Fitting a minibinder to a bacterial ImmA/IrrE family metallo-endopeptidase

The chemical problem at this site is how to cover hydrophobic side chains without stranding the charged and polar groups among them. The target, a bacterial metallo-endopeptidase of the ImmA/IrrE family, presents strands and a short helix where aliphatic and aromatic residues lie beside aspartates. Burying the former is generally favorable, while burying a carboxylate is costly unless it finds a partner.

The target sequence: MEFIKIMEKVADLNSLSIKDMIESEGIDVIYDEVLCYGRDSRIDKGYGQVVIFVKPDLPEQYEKFLLLHELGHFHLHMTTGISDAALQIRNIRREENEANIFACLYLLDNQIYDSEYYDTYLCSVGVPSKIADYVQECIYQYKQVRKWGNKWMRLEC

The starting design, a minibinder of 67 residues: MSEEEIRRSARKLIAFFSRRDPELGEAVKNLSPEQERRAEEAVARLVARGEFSLESFYRHVERIAGS

Predicted starting complex, target first:
């Protein structure tokens, strides 16, 4: 999925709190370490229901990040329809990266033009440092592509 | 993870979804003590194997409720 498409999805949702996003979709949240299967959180869908499992007793901001990560899976990978299944075999690593980008862009409120260093802020709001670093690189690359594309358009005029 | 933790998770799942889903709640309310034991054991087995999903959960609990 293109970076801009993830930003568009966040823009559709960023007026909602995490609680409101979960409640509006009828998603259940269950705090149970055993049901996380070695992860800190996971999402499952079946019988017309969606559930997020989260480890109990996590730091509040880290829990927020995890809920946003799983909501990223919901909005990007579970509700995108038949076209995703017809385009390619699912890629777990790509999907995890996309869910992390979704979570971080939500926490930034899509404000990616005011600074070039987002990792400190993302860490301060609960994002693990490796994920913050990765998403900062994704933002940088996206901004370079846009800069190069704008340059290309001006040259053609 | 201990057998006790797994059984606790299985009971939590049954209780949670019985409260959230009225049709499931009615079926669970009407279980005999033997059916309750079998439902908990079936869900606990799914949890222990790392095979819990909403699909497998509903399939097993509904099968036991109809037995």
């Amino acid at each position: 999925m293109e970076f801009i498409k993830i930003m568009e999805k966040v823009a559709d949702l960023n007026s909602l709190s995490i609680k409101d996003m979960i409640e509006s979709e009828g998603i259940d949240v269950i705090y149970d370490e055993v049901l996380c299967y070695g992860r800190d959180s996971r999402i499952d869908k079946g019988y017309g229901q969606v559930v997020i499992f989260v480890k109990p007793d996590l730091p509040e901001q880290y829990e927020k990040f995890l809920l946003l990560h799983e909501l990223g899976h919901f909005h990007l990978h579970m509700t995108t329809g038949i076209s995703d299944a017809a385009l390619q075999i699912r890629n777990i690593r790509r999907e995890e990266n996309e869910a992390n980008i979704f979570a971080c862009l939500y926490l930034l409120d899509n404000q990616i033009y005011d600074s070039e260093y987002y990792d400190t802020y993302l860490c301060s709001v609960g994002v693990p440092s490796k994920i913050a670093d990765y998403v900062q690189e994704c933002i940088y690359q996206y901004k370079q592509v846009r800069k190069w594309g704008n340059k290309w358009m001006r040259l053609e005029c | 993870m201990s057998e006790e933790e797994i059984r606790r998770s299985a009971r939590k799942l049954i209780a949670f979804f019985s409260r959230r889903d009225p049709e499931l709640g009615e079926a669970v309310k009407n279980l005999s003590p033997e059916q309750e034991r079998r439902a908990e054991e079936a869900v606990a087995r799914l949890v222990a194997r790392g095979e819990f999903s909403l699909e497998s959960f509903y399939r097993h609990v509904e099968r036991i409720a109809g037995s």

At the outset, the binder's first helix lays Leu13, Phe16 and Phe17 across a patch that includes target Ile30, Leu35, Val51 and Phe53, while its Lys12 and Arg20 pair with target Asp32 and Asp28. Binder Val47 and Phe52 gather around target Leu35, and the fourth helix meets the target's hairpin from Asp44 to Val51.

All structures and all changes in binding described here come from computation, not from measurement. Each round makes one or more swaps in the best binder so far, called the reference.

1. Arg20Lys is predicted to do essentially nothing to binding. Arg20, on the binder's first helix, forms a salt bridge with target Asp28, and lysine forms it too. Both carry a positive charge on a long, flexible arm, which plausibly makes them interchangeable here. The starting design remains the reference.

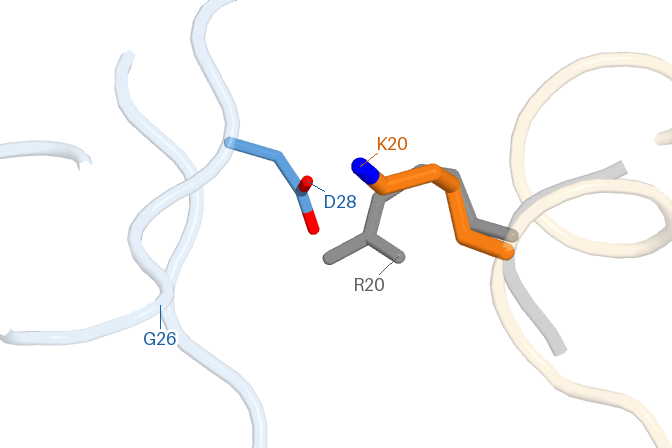
Arg20Lys, with the old side chain in gray, the new one in orange, and target Gly26 and Asp28 in blue. The close-ups each come from a single predicted structure, whose polar contacts are dashed; the text goes by what most predictions agree on, which may be fewer bonds.

2. Swapping in Arg59Met is expected to leave an about equally good binder. This fourth-helix position only grazes target Tyr47, whether it holds arginine or methionine. The positive charge has no evident partner on the target, so removing it probably costs little. The swap is not kept.

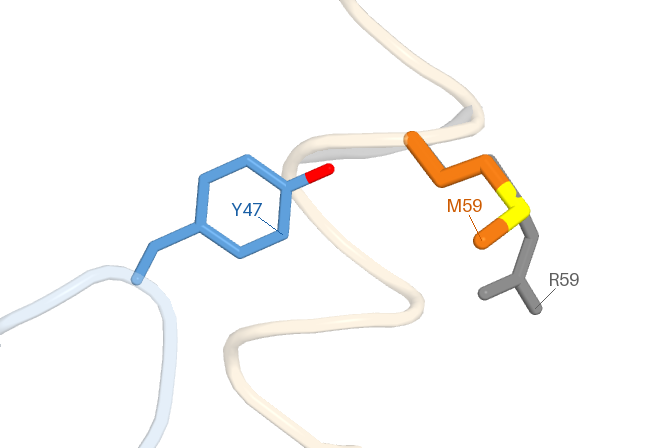
Arg59Met beside target Tyr47.

3. Met1Pro seems to enhance predicted affinity greatly. The binder's first residue rests against target Val34 both before and after. Elsewhere, binder Arg20 gains a hydrogen bond to the backbone of target Gly26, and binder Phe52 loses its contact with target Leu35. A rigid proline may give up less freedom on binding than a floppy methionine, but the contacts do not explain so large a gain. This design becomes the reference.

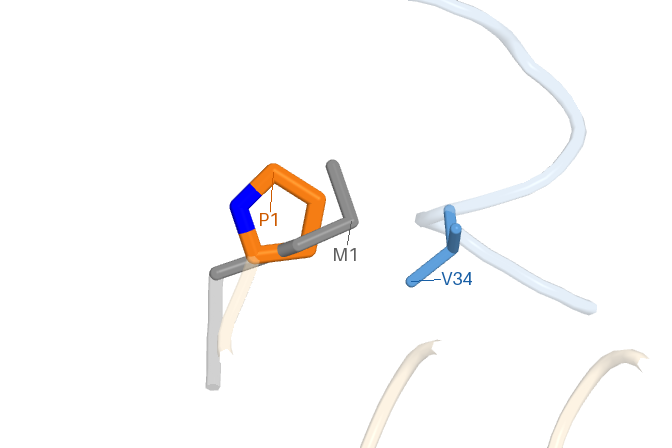
Met1Pro beside target Val34.

4. Phe16Pro, Gly50Pro and Ser53Asp together make what is probably, by the computation, a far worse binder. In the first helix, Pro16 still touches target Asp28 but lets go of Ile30. In the loop, Pro50 loses glycine's faint contact with target Tyr37, and Asp53 only brushes target Asp44, as serine does. The binder shifts, its Phe17 leaving target Ile30 and Val51 and its Arg20 losing the bond to target Gly26. Proline both removes a ring and tends to disrupt a helix, but no single swap can be blamed. All are dropped.

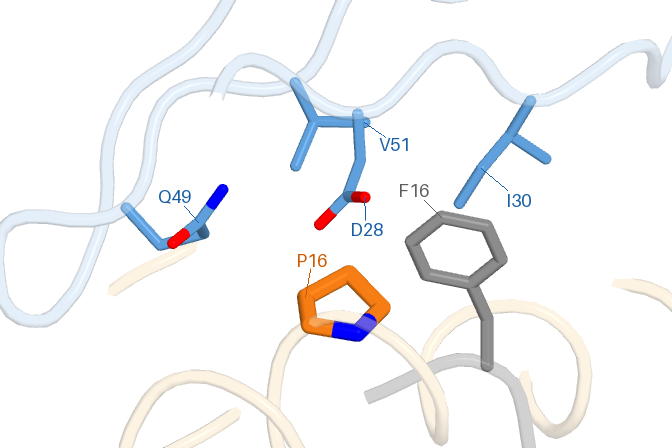
Phe16Pro with target Asp28, Ile30, Gln49 and Val51, the old binder overlaid on the new pose.

5. With Phe17Tyr, modelled binding moves upward. Phe17, on the first helix, lies against target Ile30, Gln49 and Val51; tyrosine keeps Ile30 and Gln49 but gives up Val51. That change alone does not explain an improvement. One possibility is that a ring tipped with a hydroxyl suits this border between hydrophobic and polar surface. Tyr17 joins Pro1 in the reference.

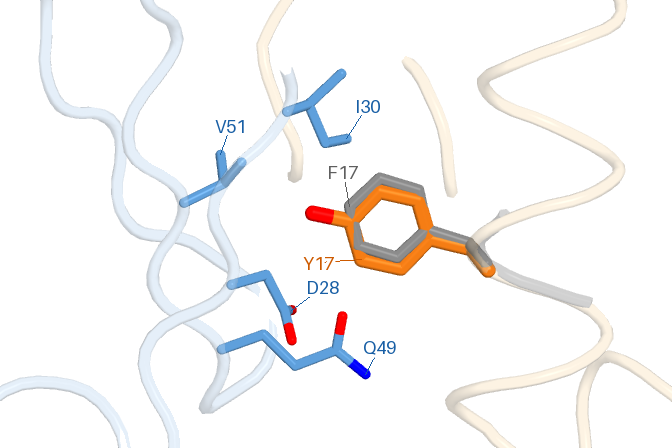
Phe17Tyr among target Asp28, Ile30, Gln49 and Val51.

6. Glu36Arg has essentially no effect on predicted binding. Neither residue at this third-helix position makes a lasting contact with the target, which probably explains why even a reversal of charge goes unnoticed. The reference keeps Glu36.

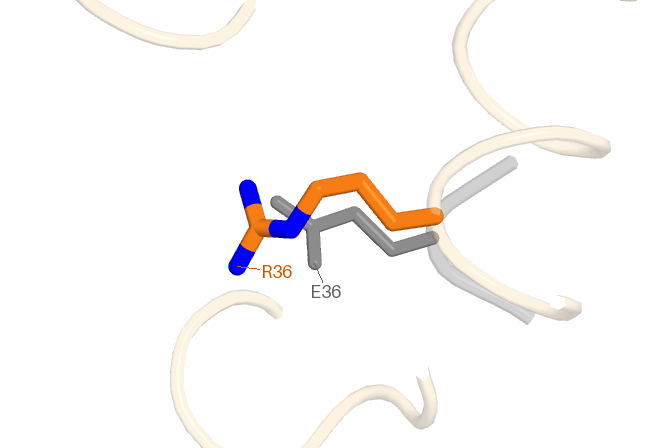
Glu36Arg, with no target residue near enough to be drawn.

7. Swapping in Tyr17Ile is expected to leave a much weaker binder. Tyrosine reaches target Ile30 and Gln49, whereas isoleucine holds on to nothing, and binder Phe52 also parts from target Phe53. Isoleucine is hydrophobic, but it is shorter and branches next to the backbone. Since phenylalanine and tyrosine both span the gap, the position appears to need the reach of an aromatic ring. Tyr17 stays.

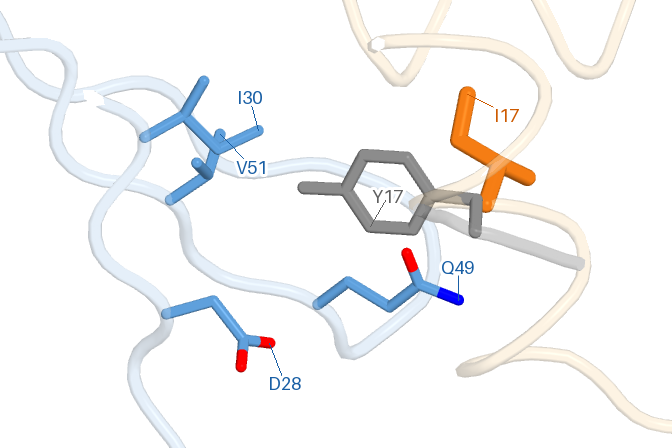
Tyr17Ile with target Asp28, Ile30, Gln49 and Val51.

8. Phe16Gly seems to diminish computed affinity sharply. The phenyl ring covers target Asp28 and Ile30, and glycine, with no side chain, makes no persistent contact. Uncovering this part of the target's strand is a likely cause, and glycine's flexibility may also loosen the binder's first helix. The swap is discarded.

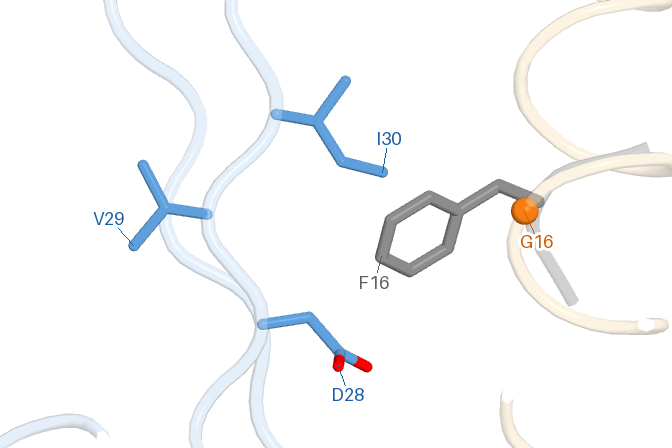
Phe16Gly opposite target Asp28, Val29 and Ile30.

9. Leu54Phe is modelled as a probably worse binder. Leu54, at the start of the fourth helix, nestles among target Asp44, Lys45, Gly46, Gln49, Val50 and Val51, with a backbone hydrogen bond to Asp44. Phenylalanine keeps most of these neighbors but loses Val50 and the hydrogen bond, and binder Tyr58 comes away from target Gln49. The larger ring seems to prop the helix off the hairpin. Leucine is retained.

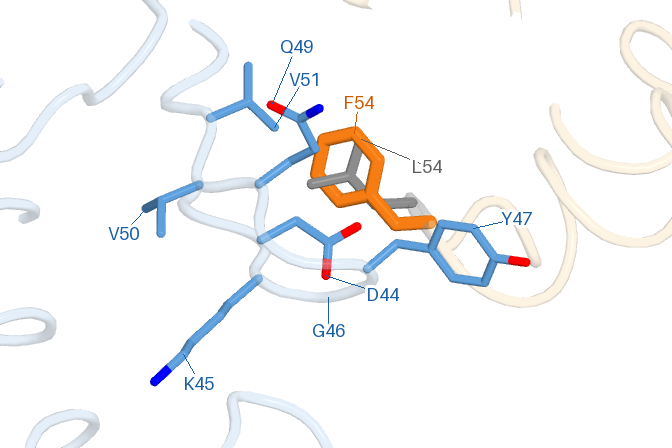
Leu54Phe against the target hairpin, including Asp44, Gly46, Gln49, Val50 and Val51.

10. After Glu55Gln, predicted binding moves neither up nor down. Both side chains lean on target Tyr47 from the fourth helix. They have nearly the same shape, so the contact appears not to depend on the negative charge. The reference is unchanged.

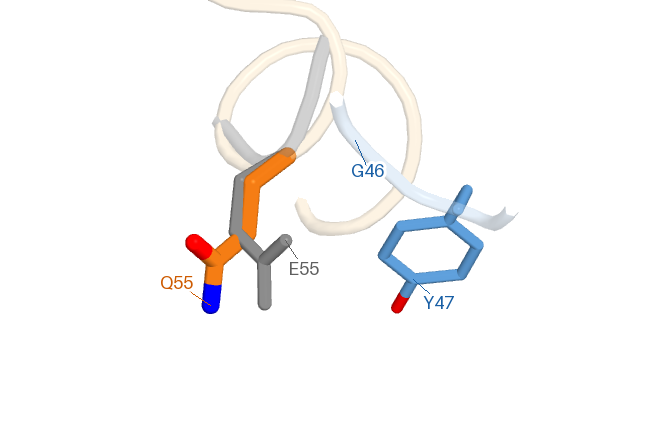
Glu55Gln near target Gly46 and Tyr47.

11. Leu54Ala greatly reduces predicted binding. Alanine preserves the backbone hydrogen bond to target Asp44, but leucine's broad packing shrinks to a contact with target Gly46. Binder Arg20 also loses its bond to target Gly26. Read with round 9, this suggests a hollow of definite size, which alanine underfills and phenylalanine fits poorly. Leu54 stays.

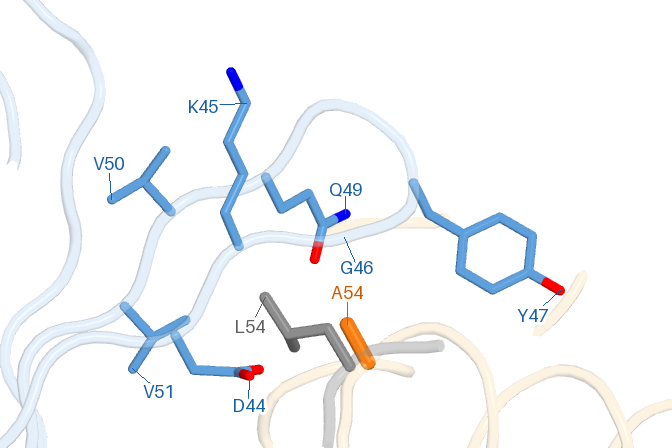
Leu54Ala against the target hairpin, including Asp44, Lys45, Gly46, Gln49 and Val51.

12. Swapping in Ser9Val, Phe16Arg and Tyr58Leu is expected to leave a far weaker binder. On the first helix, Val9 still touches target Val34 and Leu35 but cannot make serine's hydrogen bond to Asp32. Arg16 stays on target Ile30, adding a salt bridge to Asp28 and a hydrogen bond to the Val29 backbone. On the fourth helix, Leu58 keeps target Tyr47 and loses Gln49. Binder Glu5 picks up target Val34, while binder Leu13 leaves target Phe53. The causes cannot be separated in this round, but new polar contacts clearly do not guarantee a gain. None of the swaps is kept.

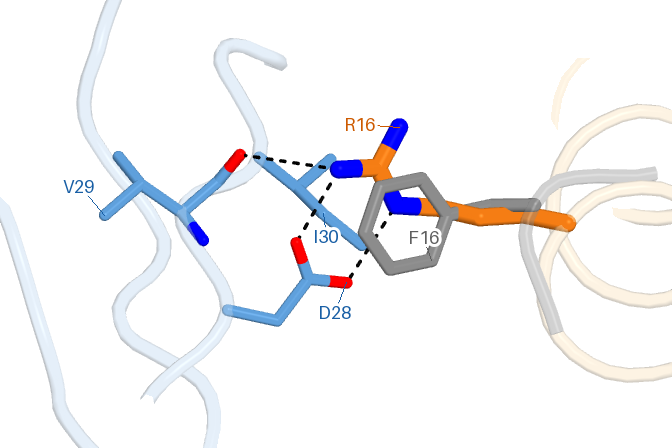
Phe16Arg with target Asp28, Val29 and Ile30.

13. Ile6Leu seems to diminish modelled affinity. Either isomer, early in the first helix, merely skims target Val34, so the contacts do not account for the loss. The difference might lie in how the binder packs against itself. The reference keeps Ile6.

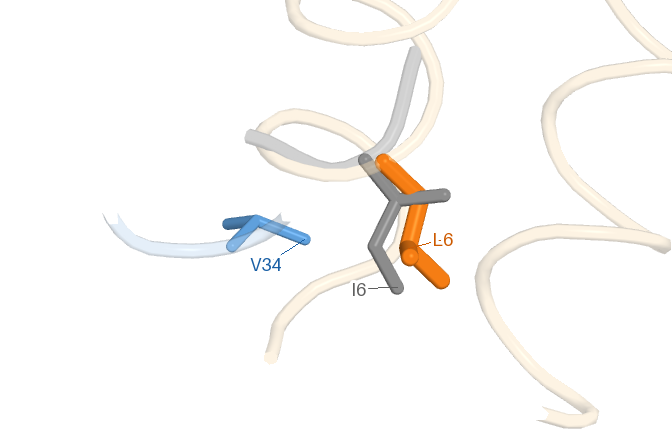
Ile6Leu near target Val34.

14. Phe16Ala is predicted to make a far worse binder. Where the ring lies across target Asp28 and Ile30, the methyl group scarcely reaches Ile30. This is a useful companion to round 8: alanine favors helices, yet it too fares badly. The missing ring is therefore a likelier explanation for both results than a loosened backbone. Phe16 is retained.

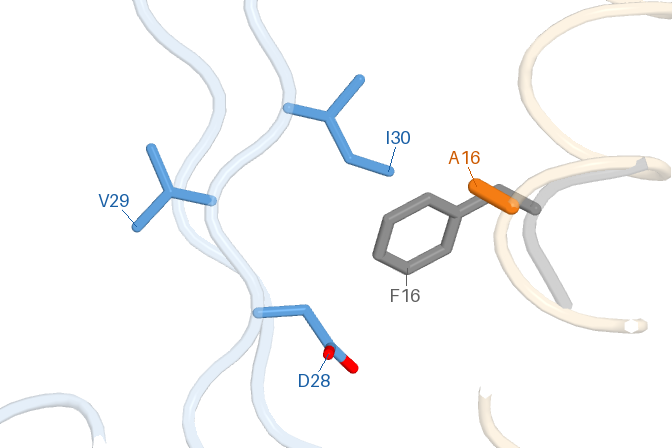
Phe16Ala opposite target Asp28, Val29 and Ile30.

15. With Leu13Asp, computed binding moves downward. Leucine, in the middle of the first helix, sits against target Leu35 and Phe53. Aspartate keeps Leu35, loses Phe53, and finds a hydrogen bond to target Tyr37 and a salt bridge to Arg42, though close to the like charge of Asp44. The binder also slides: its Pro1 leaves target Val34, its Arg8 arrives there, and its Ser9 trades target Asp32 and Leu35 for Tyr37 and the Val34 backbone. The new partners presumably fail to repay the cost of putting a charge on a hydrophobic patch. Leu13 stays.

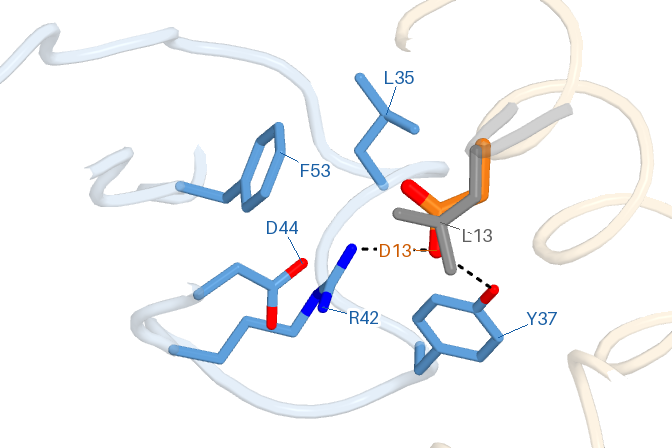
Leu13Asp with target Leu35, Tyr37, Arg42, Asp44 and Phe53, the old binder overlaid on the new pose.

16. Ala44Val, Val47Ile and Ser56Arg together improve predicted binding. Binder position 47, on the third helix, touches target Leu35 as either valine or isoleucine. Binder positions 44 and 56, on the third and fourth helices, have no sustained target contact before or after. Isoleucine's extra carbon may fill the space better, or the other swaps may steady the binder's fold, but nothing here isolates the cause. All three enter the reference.

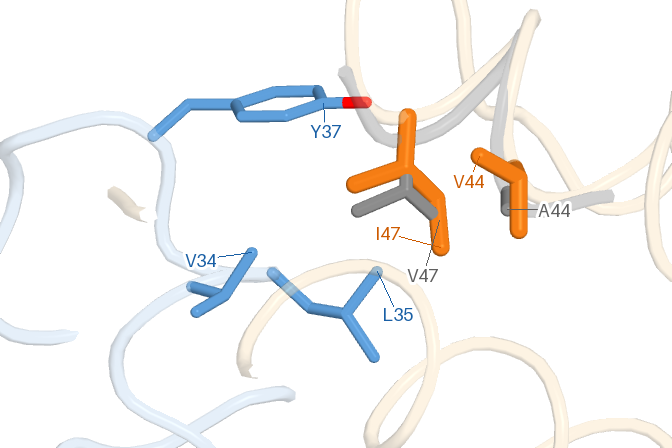
Val47Ile and Ala44Val, with target Val34, Leu35 and Tyr37.

17. Swapping in Arg20Tyr, Ser53Asn and Glu55Trp is expected to leave a much weaker binder. Tyr20 still touches target Asp28 but lacks arginine's salt bridge to it and the hydrogen bond to Gly26. Asn53, like serine, hardly meets target Asp44, and Trp55 gives up target Tyr47 for a glancing contact with Gly46. Binder Phe52 also loses its packing against target Tyr37, as does binder Leu54 against target Asp44 and Val50. The lost charge pair and the bulky tryptophan are both plausible causes. The reference stands.

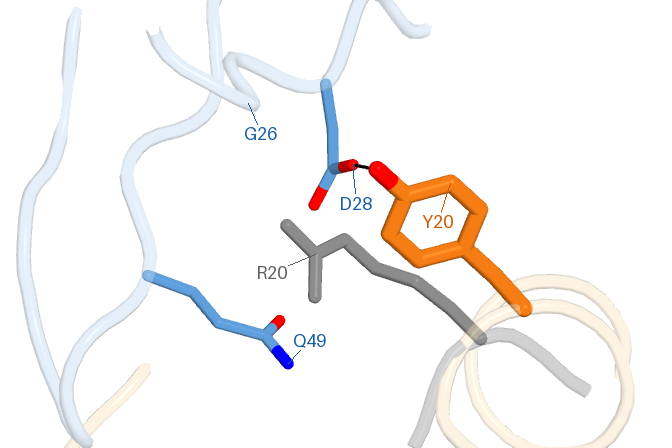
Arg20Tyr with target Gly26, Asp28 and Gln49.

18. Tyr58Leu seems to leave predicted affinity intact. Tyrosine rests on target Tyr47 and hydrogen-bonds to Gln49, while leucine simply packs against both. Binder Ile47 gains a backbone hydrogen bond to target Tyr37, and binder Arg59 settles onto target Tyr47; meanwhile binder Arg20 and Leu54 lose target Gly26 and Gly46, respectively. The tyrosine hydroxyl appears dispensable. This points toward Ser9Val or Phe16Arg as the trouble in round 12, although the reference has changed since then. Tyr58 is kept.

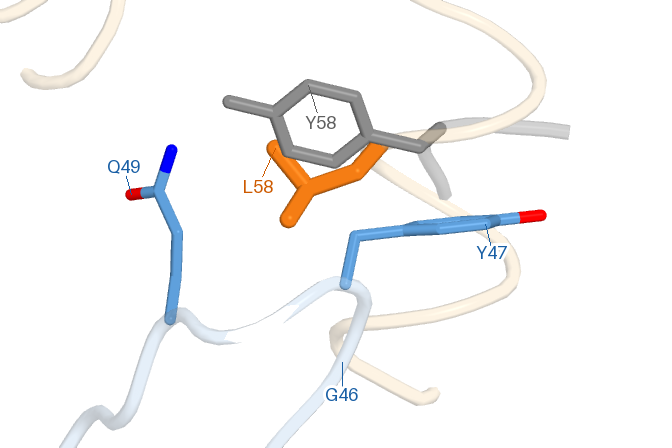
Tyr58Leu near target Gly46, Tyr47 and Gln49.

19. Phe52Gln is computed to make a far worse binder. From the loop before the fourth helix, Phe52 tucks against target Leu35, Tyr37 and Phe53, with a backbone hydrogen bond to Tyr37. Glutamine lies instead against target Tyr37 and Arg42, and the backbone bond moves to Arg42. Binder Lys12, Phe16 and Glu51 gain contacts, but binder Tyr17 loses a hydrogen bond to target Asp28, and binder Arg20 loses its packing there and its bond to target Gly26. A polar amide is probably a poor substitute for a ring in this hydrophobic cluster. The swap is dropped.

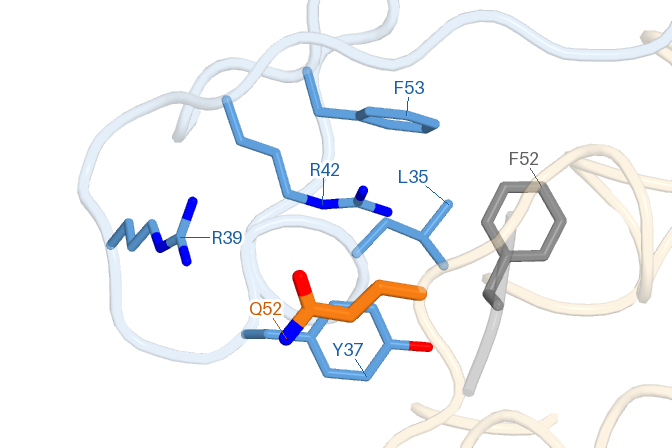
Phe52Gln among target Leu35, Tyr37, Arg39, Arg42 and Phe53.

The best design overall is the reference from round 16, carrying Met1Pro, Phe17Tyr, Ala44Val, Val47Ile and Ser56Arg. It is predicted to bind far better than the starting design, and its interface is modelled with confidence.

Its sequence: PSEEEIRRSARKLIAFYSRRDPELGEAVKNLSPEQERRAEEAVVRLIARGEFSLERFYRHVERIAGS

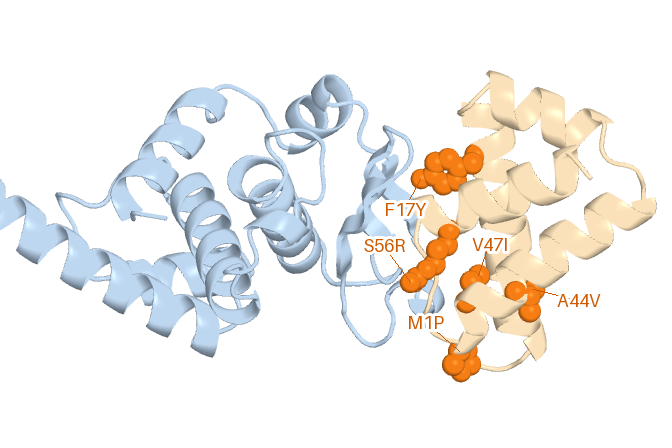
The whole final complex, with the target in pale blue, the binder in pale orange, and side chains that differ from the start as orange spheres.

For this target, the predictions favor a well-fitted hydrophobic center. On the binder's first helix, that means leucine at 13 against target Leu35 and Phe53, phenylalanine at 16 over target Ile30, and an aromatic ring at 17, preferably tyrosine, which in the final design hydrogen-bonds to target Asp28. Further along the binder, they favor phenylalanine at 52 for the target's Leu35, Tyr37 and Phe53 cluster, and leucine at 54 for the hairpin. They also favor binder Pro1 beside target Val34, and binder Val44, Ile47 and Arg56 as a set.

Around that center, the best model pairs the target's acids with polar partners: binder Ser9 and Lys12 for Asp32, and binder Arg20 for Asp28, where lysine serves about as well in the starting design. Binder positions 36, 55, 58 and 59 tolerate the single swaps tried, while position 6 prefers isoleucine to leucine for no visible reason. The predictions argue against removing the binder's rings at 16, 17 or 52, putting an acid at 13, or making 54 much smaller or larger than leucine. In these rounds, new hydrogen bonds and salt bridges do not make up for hydrophobic packing lost at the center.